# A nanobody against a bacterial nucleotidyltransferase domain-containing protein

The surface covered by this nanobody consisted of one face of a helix, a neighbouring strand near the C-terminus, and residues at both ends of the chain. It belonged to a bacterial nucleotidyltransferase domain-containing protein.

Target sequence: MAHGIQPGDIRYIINTLAKFPEVEKASIFGSRALGNFKKGSDIDLALHGDKVNFTTIAHVKDLLQEDSPMPYLFDVVDYTHCQSEELKNHIDQFGQTIYTK

Starting nanobody: EVQLQASGGGLVQAGGSLRLSCAASGRTEDLLPMAWFRQAPGKEREFVTAISLIVGTTSYTDSVKGRFTISRDNAKNTVYLEMNSLKPEDTAVYYCATTEGFDWDRLGDPNFYEYWGQGTQVTVSS

Backbone model:
């Protein structure tokens, strides 16, 4: 597996995202998308959607990290409202789309 | 290892219907998309449709929208393709394909898929 995430954990992430109608698309980016991760690396998750907001981001992170059996730390970002062109370009170029509504 | 068995092909007159099945066996719990491709004689394999095995989201190539429906039965590890209003240009060998990868932007790329069925022939006569 290129990203090192267990198969059942991928399913859990996707099922969690499906609970948020404002989330139109989600991508894994960062070291796990590039294949140079370490076992303990965060999962970097970009959420896309015009109605994604701070509450969406906080709730998704809480469900995936605090309220789940998964062992990962998650870094969840709002792609649509992100001010960093560098981060957006990285996600556009190297992100792997794991979910679309 | 994953094995895919495509079945349900046959000879049908234009306007007719067929139902294809793709049964997956082996280590199937890691699989995320299931796709159908088709290949007519002398042509390259082309994307027809795909479904997420997790959330059921579907994607279709334009030429089959409204005529073809992909569905899944996760209890049987099987994906179906209902083909209605068939045309002679739908004549092809139909292949199912899957992978552990999850990149919805690459659904139409045959190189994205790790596992392929042997195919089932669909022939639509005028």
């Amino acid at each position: 597996m290129a990203h090192g995430i267990q198969p059942g954990d991928i399913r859990y992430i996707i099922n969690t995202l499906a609970k948020f109608p404002e989330v139109e698309k989600a991508s894994i980016f960062g070291s796990r998308a590039l294949g140079n991760f370490k076992k303990g690396s965060d999962i970097d998750l970009a959420l896309h959607g015009d109605k994604v907001n701070f509450t969406t981001i906080a709730h998704v992170k809480d469900l995936l990290q605090e309220d789940s059996p998964m062992p990962y730390l998650f870094d969840v970002v709002d792609y649509t409202h992100c001010q960093s062109e560098e981060l957006k370009n990285h996600i556009d170029q190297f992100g792997q789309t794991i979910y679309t509504k | 290892e994953v094995q895919l068995q495509a079945s349900g092909g046959g000879l049908v007159q234009a306007g007719g219907s067929l139902r294809l099945s793709c049964a997956a066996s082996g280590r199937t719990e890691d699989l995320l998309p299931m796709a159908w491709f088709r290949q007519a004689p002398g042509k390259e394999r082309e994307f027809v449709t795909a479904i997420s095995l997790i959330v059921g989201t579907t994607s279709y190539t334009d030429s089959v929208k409204g005529r073809f429906t992909i569905s899944r039965d996760n209890a049987k590890n099987t994906v179906y393709l209902e083909m209605n209003s068939l045309k002679p240009e739908d004549t092809a060998v139909y292949y199912c394909a899957t992978t552990e990868g999850f990149d919805w932007d690459r659904l139409g790329d045959p190189n994205f898929y790790e596992y392929w069925g042997q195919g089932t022939q669909v022939t639509v006569s005028s």

All structures and effects on binding here were computed, so they are plausible estimates rather than measurements. Numbering is sequential along each chain and follows no antibody scheme. Every mutation was in the binder, and each step was compared with the working design, the best one up to that point.

At the start, the binder's CDR1 lay against target helix residues Pro7, Ile10 and Arg11. CDR2 reached from target Arg11 and Ile14 to Thr100 and Lys101, while CDR3 met the strand around target Thr97 and extended towards His3 and Ile10.

## The three loops across helix and strand

Step 1. On this prediction, p.Asp30Phe/p.Leu53Gln/p.Asp105Leu would make binding much weaker. Binder Asp30 had rested against target Pro7, Asp105 had hydrogen-bonded to target Thr97, and Leu53 had had no consistent partner. The variant could not be placed reliably and was dropped. Replacing the acidic side chains with hydrophobic ones may have hurt, but no single mutation could be blamed.

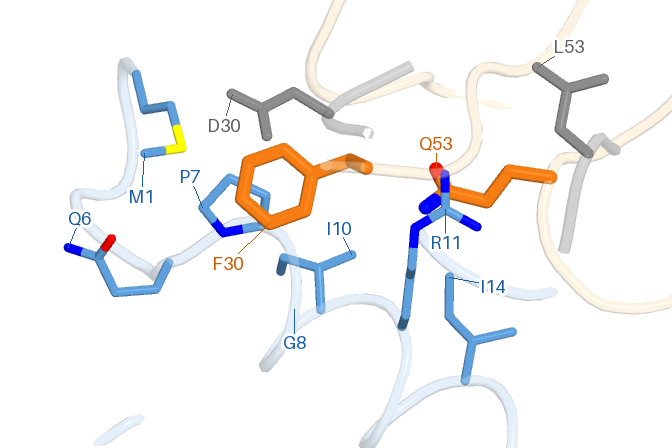
Mutations p.Asp30Phe/p.Leu53Gln overlaid on the earlier pose, with old side chains gray, new ones orange, and target residues including Pro7, Ile10 and Arg11 blue. In every panel, a dashed line is a polar contact in that particular model; the text follows the consensus of the predictions, so the two can differ.

Step 2. Incorporating p.Phe102Ile was predicted to boost affinity greatly. In CDR3, the phenylalanine had touched target His3, Ile10, Ile28 and Ile98. Isoleucine kept only Ile98, which binder Trp104 now also reached. The smaller hydrophobic side chain may have let the loop settle better against the strand. The mutation entered the working design.

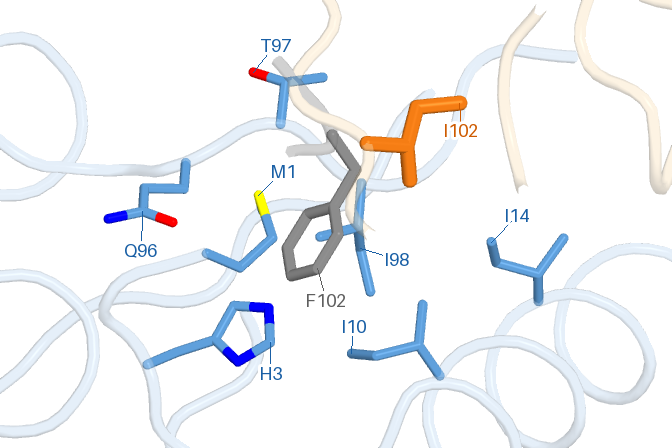
Mutation p.Phe102Ile with target His3, Ile10 and Ile98.

Step 3. Our model estimated that p.Ile54Val boosted binding, and it was kept. This CDR2 residue lay against target Arg11 and Ile14 both before and after, while a salt bridge from binder Asp30 to Arg11 was lost. Valine, one carbon smaller, may have fitted the helix more comfortably, though the contacts did not explain the gain.

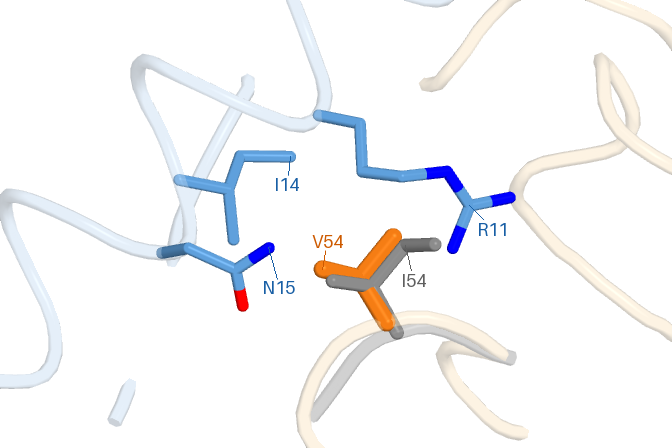
Mutation p.Ile54Val beside target Arg11, Ile14 and Asn15.

Step 4. The computed annotation for p.Thr57Leu/p.Asp103Glu/p.Trp104Phe was strongly affinity-reducing. Binder Thr57 had hydrogen-bonded to the backbone of target Thr100, and binder Asp103 to that of Thr97. Binder Trp104 had paired backbone to backbone with target Thr97 and covered Thr97, Tyr99 and Thr100. No dependable pose emerged, and the set was discarded. Losing the threonine hydroxyl and shrinking the aromatic ring were both plausible causes, but neither was tested alone.

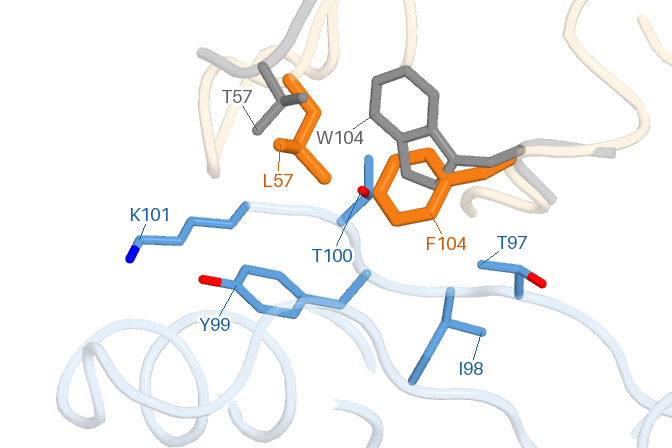
Mutations p.Thr57Leu/p.Trp104Phe overlaid on the earlier pose, along target Thr97 to Lys101.

## CDR1 and CDR2 along the helix

Step 5. On this prediction, p.Leu31Trp would make binding far weaker. Leu31 in CDR1 had made a backbone hydrogen bond to target Arg11. The variant had no trustworthy placement and was not kept. The bulky indole may have disturbed the loop shape that presented this backbone.

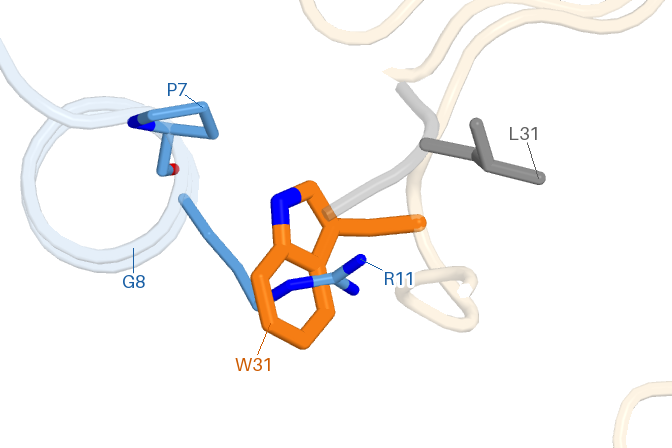
Mutation p.Leu31Trp overlaid on the earlier pose, near target Pro7, Gly8 and Arg11.

Step 6. Incorporating p.Leu53Pro/p.Val55Ile/p.Asp103Glu was expected to reduce affinity sharply. Binder Leu53 had grazed target Arg11, Val55 had leaned on target Ile14 and Tyr99, and Asp103 had engaged target Gln96 and Thr97. The binding mode became uncertain, and the working design stood. Proline may have distorted CDR2, although p.Asp103Glu, shared with step 4, was also a suspect.

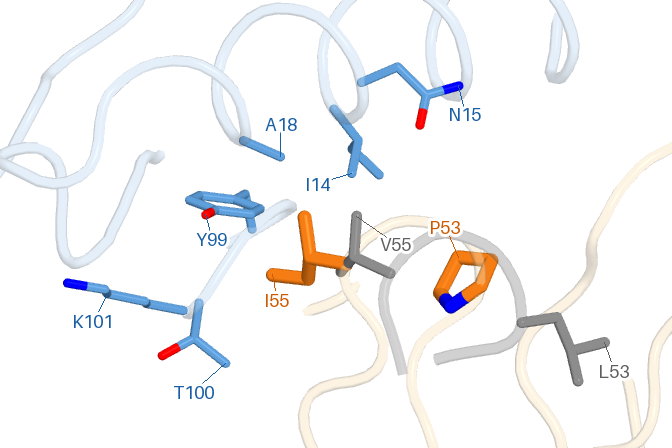
Mutations p.Leu53Pro/p.Val55Ile overlaid on the earlier pose, with target Ile14, Ala18 and Tyr99.

## CDR3 at the strand

Step 7. Our model estimated that p.Asp105Asn greatly diminished binding, so it was dropped. The aspartate had hydrogen-bonded to target Thr97, whereas the variant found no convincing pose. Since asparagine is similar in size and can also form hydrogen bonds, the negative charge may have been what mattered.

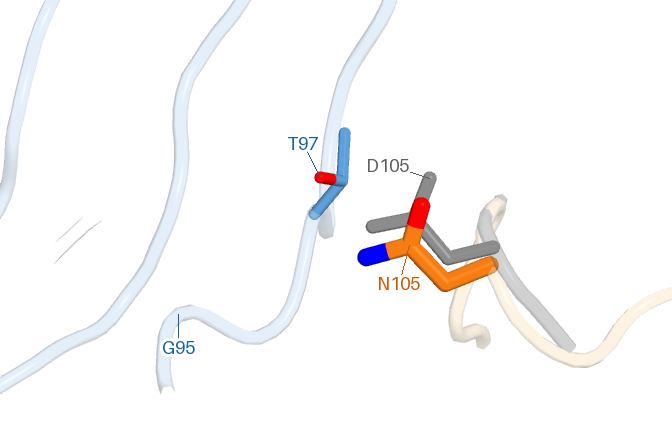
Mutation p.Asp105Asn overlaid on the earlier pose, beside target Gly95 and Thr97.

Step 8. The prediction marked p.Asp103Gly as affinity-reducing. Glycine bonded to the backbone of target Thr97 through its own backbone but gave up the aspartate's packing against Gln96. Binder Ile102 gained target His3, Ile10 and Gln96, while binder Trp104 lost Tyr99. The missing side chain and added flexibility probably outweighed the gains, and Asp103 stayed.

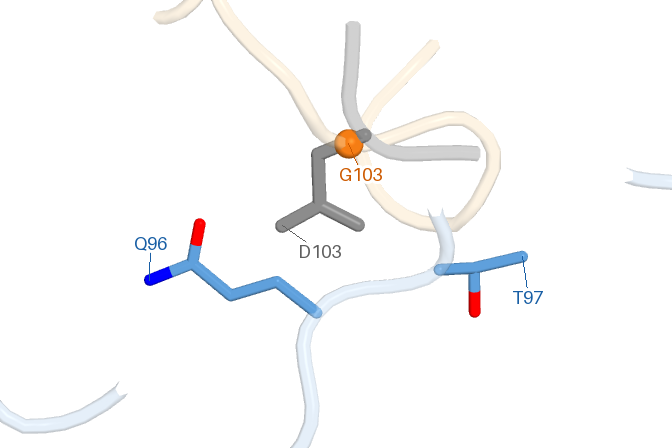
Mutation p.Asp103Gly with target Gln96 and Thr97.

## The hydrophobic helix face and adjoining strand

Step 9. On this prediction, p.Leu32Phe/p.Pro33Phe/p.Ser52Gln would make binding stronger. Binder Leu32 had touched target Ile10 and Arg11, and phenylalanine extended that cover to Pro7 and Ile14. Binder position 33 made no stable target contact in either form, while Gln52, unlike serine, brushed target Ile14 and Ile98.

Elsewhere, binder Asp30 regained its salt bridge to target Arg11, Ile102 reached target His3 and Ile10, and Val55 lost target Tyr99. A ring spread across the hydrophobic helix face was an attractive explanation, but its share was not isolated. All three mutations were carried forward.

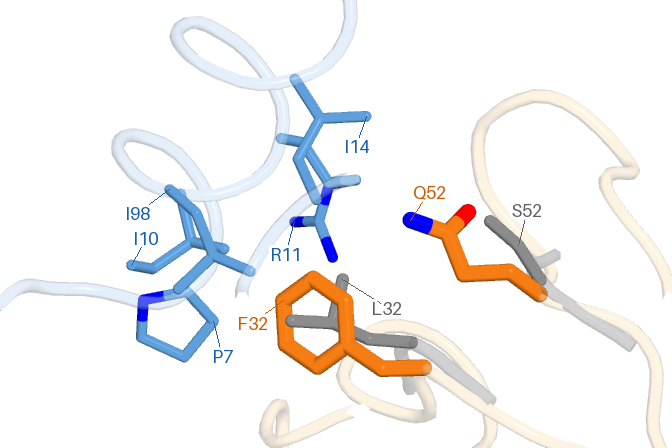
Mutations p.Leu32Phe/p.Ser52Gln with target Pro7, Ile10, Arg11, Ile14 and Ile98.

Step 10. Incorporating p.Phe32Ile/p.Val55Thr/p.Trp104Tyr was predicted to reduce affinity severely. Binder Ile32 retained only target Ile10, and the more polar Thr55 merely skimmed target Ile14, Ala18 and Tyr99. Binder Tyr104 preserved the tryptophan's contacts, but Thr57 stopped packing against target Thr100 and Lys101. Thinner cover of the helix seemed a likely cause, though the mutations could not be separated. None was kept.

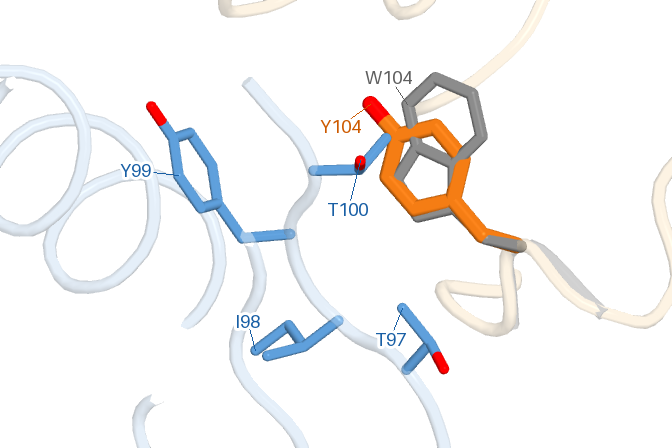
Mutation p.Trp104Tyr along target Thr97 to Thr100.

## Around target Pro7 and Arg11

Step 11. Our model estimated that p.Asp30Asn left binding about the same. The CDR1 asparagine still rested on target Pro7 but could not form the salt bridge with Arg11, suggesting that this charge pair added little. Asp30 was retained.

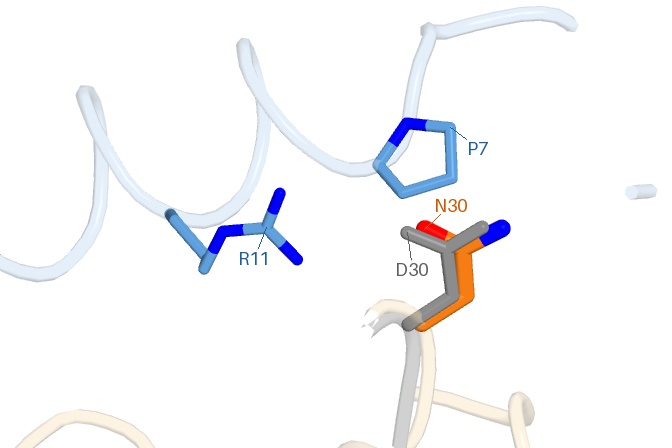
Mutation p.Asp30Asn beside target Pro7 and Arg11.

Step 12. The computed annotation for p.Asp30Arg was roughly affinity-neutral. Again the contact with target Pro7 survived and the salt bridge went. Even reversed charge was tolerated, perhaps because a flexible arginine can turn its tip towards solvent. The working design did not change.

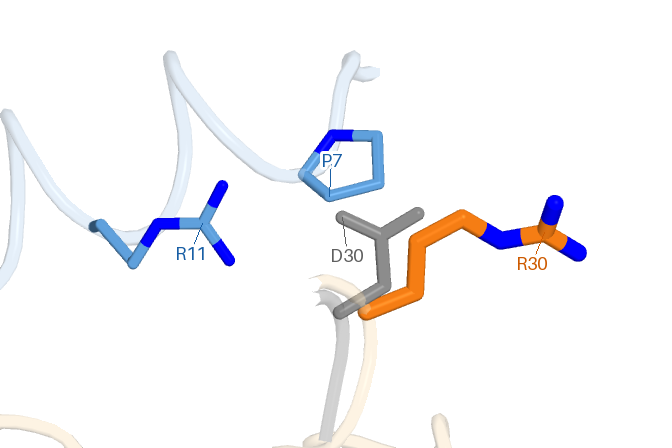
Mutation p.Asp30Arg beside target Pro7 and Arg11.

## CDR2 and CDR3 between the helix and the chain ends

Step 13. On this prediction, p.Val55Lys would make binding little different. Lysine kept the valine's contact with target Ile14 and added Ala18, presumably through its hydrocarbon stem. Binder Thr57 lost its hydrogen bond and packing at target Thr100 and Lys101, so these were either dispensable or compensated. Val55 stayed.

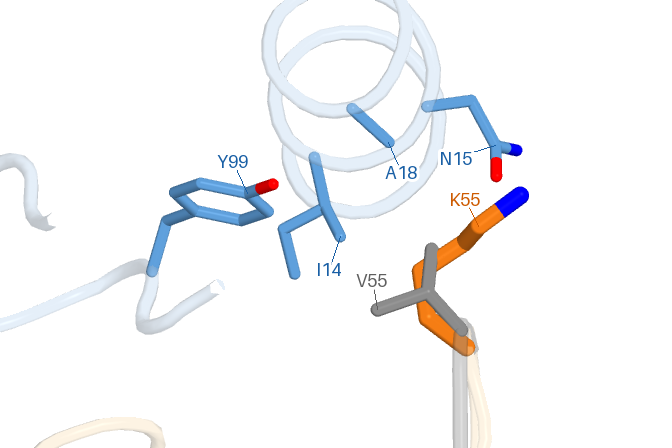
Mutation p.Val55Lys with target Ile14, Asn15, Ala18 and Tyr99.

Step 14. Incorporating p.Glu100Asp was not expected to alter affinity appreciably. Either acid at this CDR3 position only grazed target Met1, so length probably mattered little. Binder Phe32 lost target Ile14 without evident cost. The mutation was not adopted.

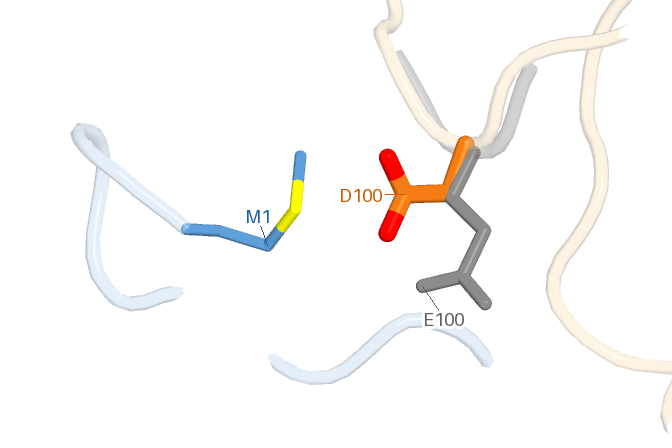
Mutation p.Glu100Asp near target Met1.

Step 15. Our model estimated that p.Gln52Asn diminished binding greatly, and glutamine was retained. The shorter amide lost the light contacts with target Ile14 and Ile98, and binder Asp103 lost its hydrogen bond to the target Thr97 backbone. Such modest changes did not fully explain the drop, so glutamine may also have supported the arrangement of the loops.

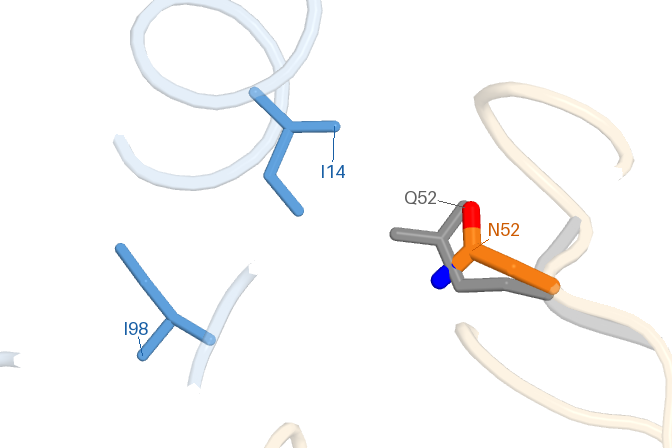
Mutation p.Gln52Asn with target Ile14 and Ile98.

Step 16. The prediction marked p.Asp103Leu as essentially affinity-neutral. Leucine kept the packing against target Gln96, although binder positions 103 and 105 both lost their hydrogen bonds to Thr97. Together with the glycine result, this suggested that having a side chain at 103 mattered more than its charge. It also implied that Asp105 offered something beyond its hydrogen bond. Asp103 stayed.

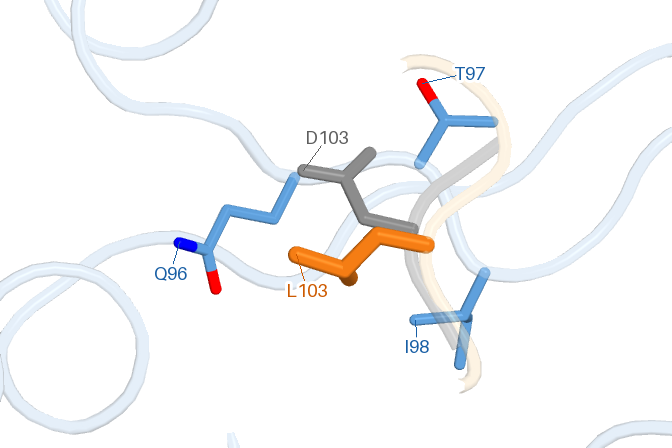
Mutation p.Asp103Leu beside target Gln96, Thr97 and Ile98.

## The whole interface

The best design was the one reached at step 9, carrying p.Leu32Phe/p.Pro33Phe/p.Ser52Gln/p.Ile54Val/p.Phe102Ile. It was predicted to bind far better than the starting nanobody, with a confidently modelled interface.

Final nanobody: EVQLQASGGGLVQAGGSLRLSCAASGRTEDLFFMAWFRQAPGKEREFVTAIQLVVGTTSYTDSVKGRFTISRDNAKNTVYLEMNSLKPEDTAVYYCATTEGIDWDRLGDPNFYEYWGQGTQVTVSS

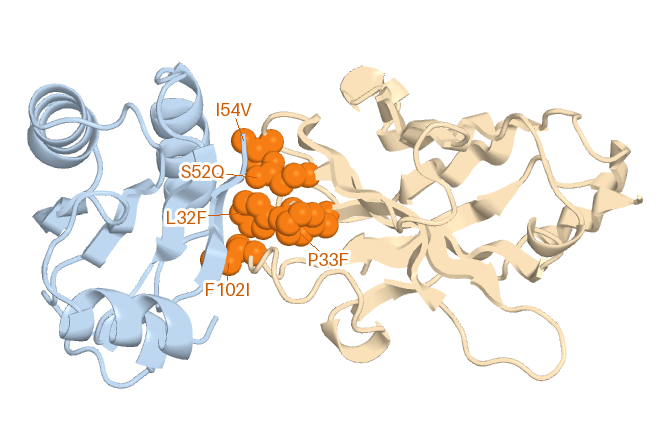
The final complex, with the target pale blue, the binder pale orange, and side chains that differ from the start as orange spheres.

On the target helix from Pro7 to Ile14, the predictions favored hydrophobic cover from a compact binder Val54 and an aromatic Phe32, the latter introduced together with Phe33 and Gln52. Along the strand, they favored isoleucine over phenylalanine at binder position 102, against target Ile98, which was the clearest single gain. Binder Trp104 supplied backbone pairing with target Thr97 and broad packing, though it was never varied alone. The predictions also preferred glutamine at binder position 52, aspartate at 105, and aspartate or leucine at 103 against target Gln96. Binder positions 30, 55 and 100 tolerated the single mutations tried, without benefit.

The predictions argued against tryptophan at binder position 31, asparagine at 52 or 105, and glycine at 103. Proline at 53, glutamate at 103, isoleucine at 32 and smaller rings at 104 appeared only in unfavorable combinations, which called for caution but left their individual effects unknown.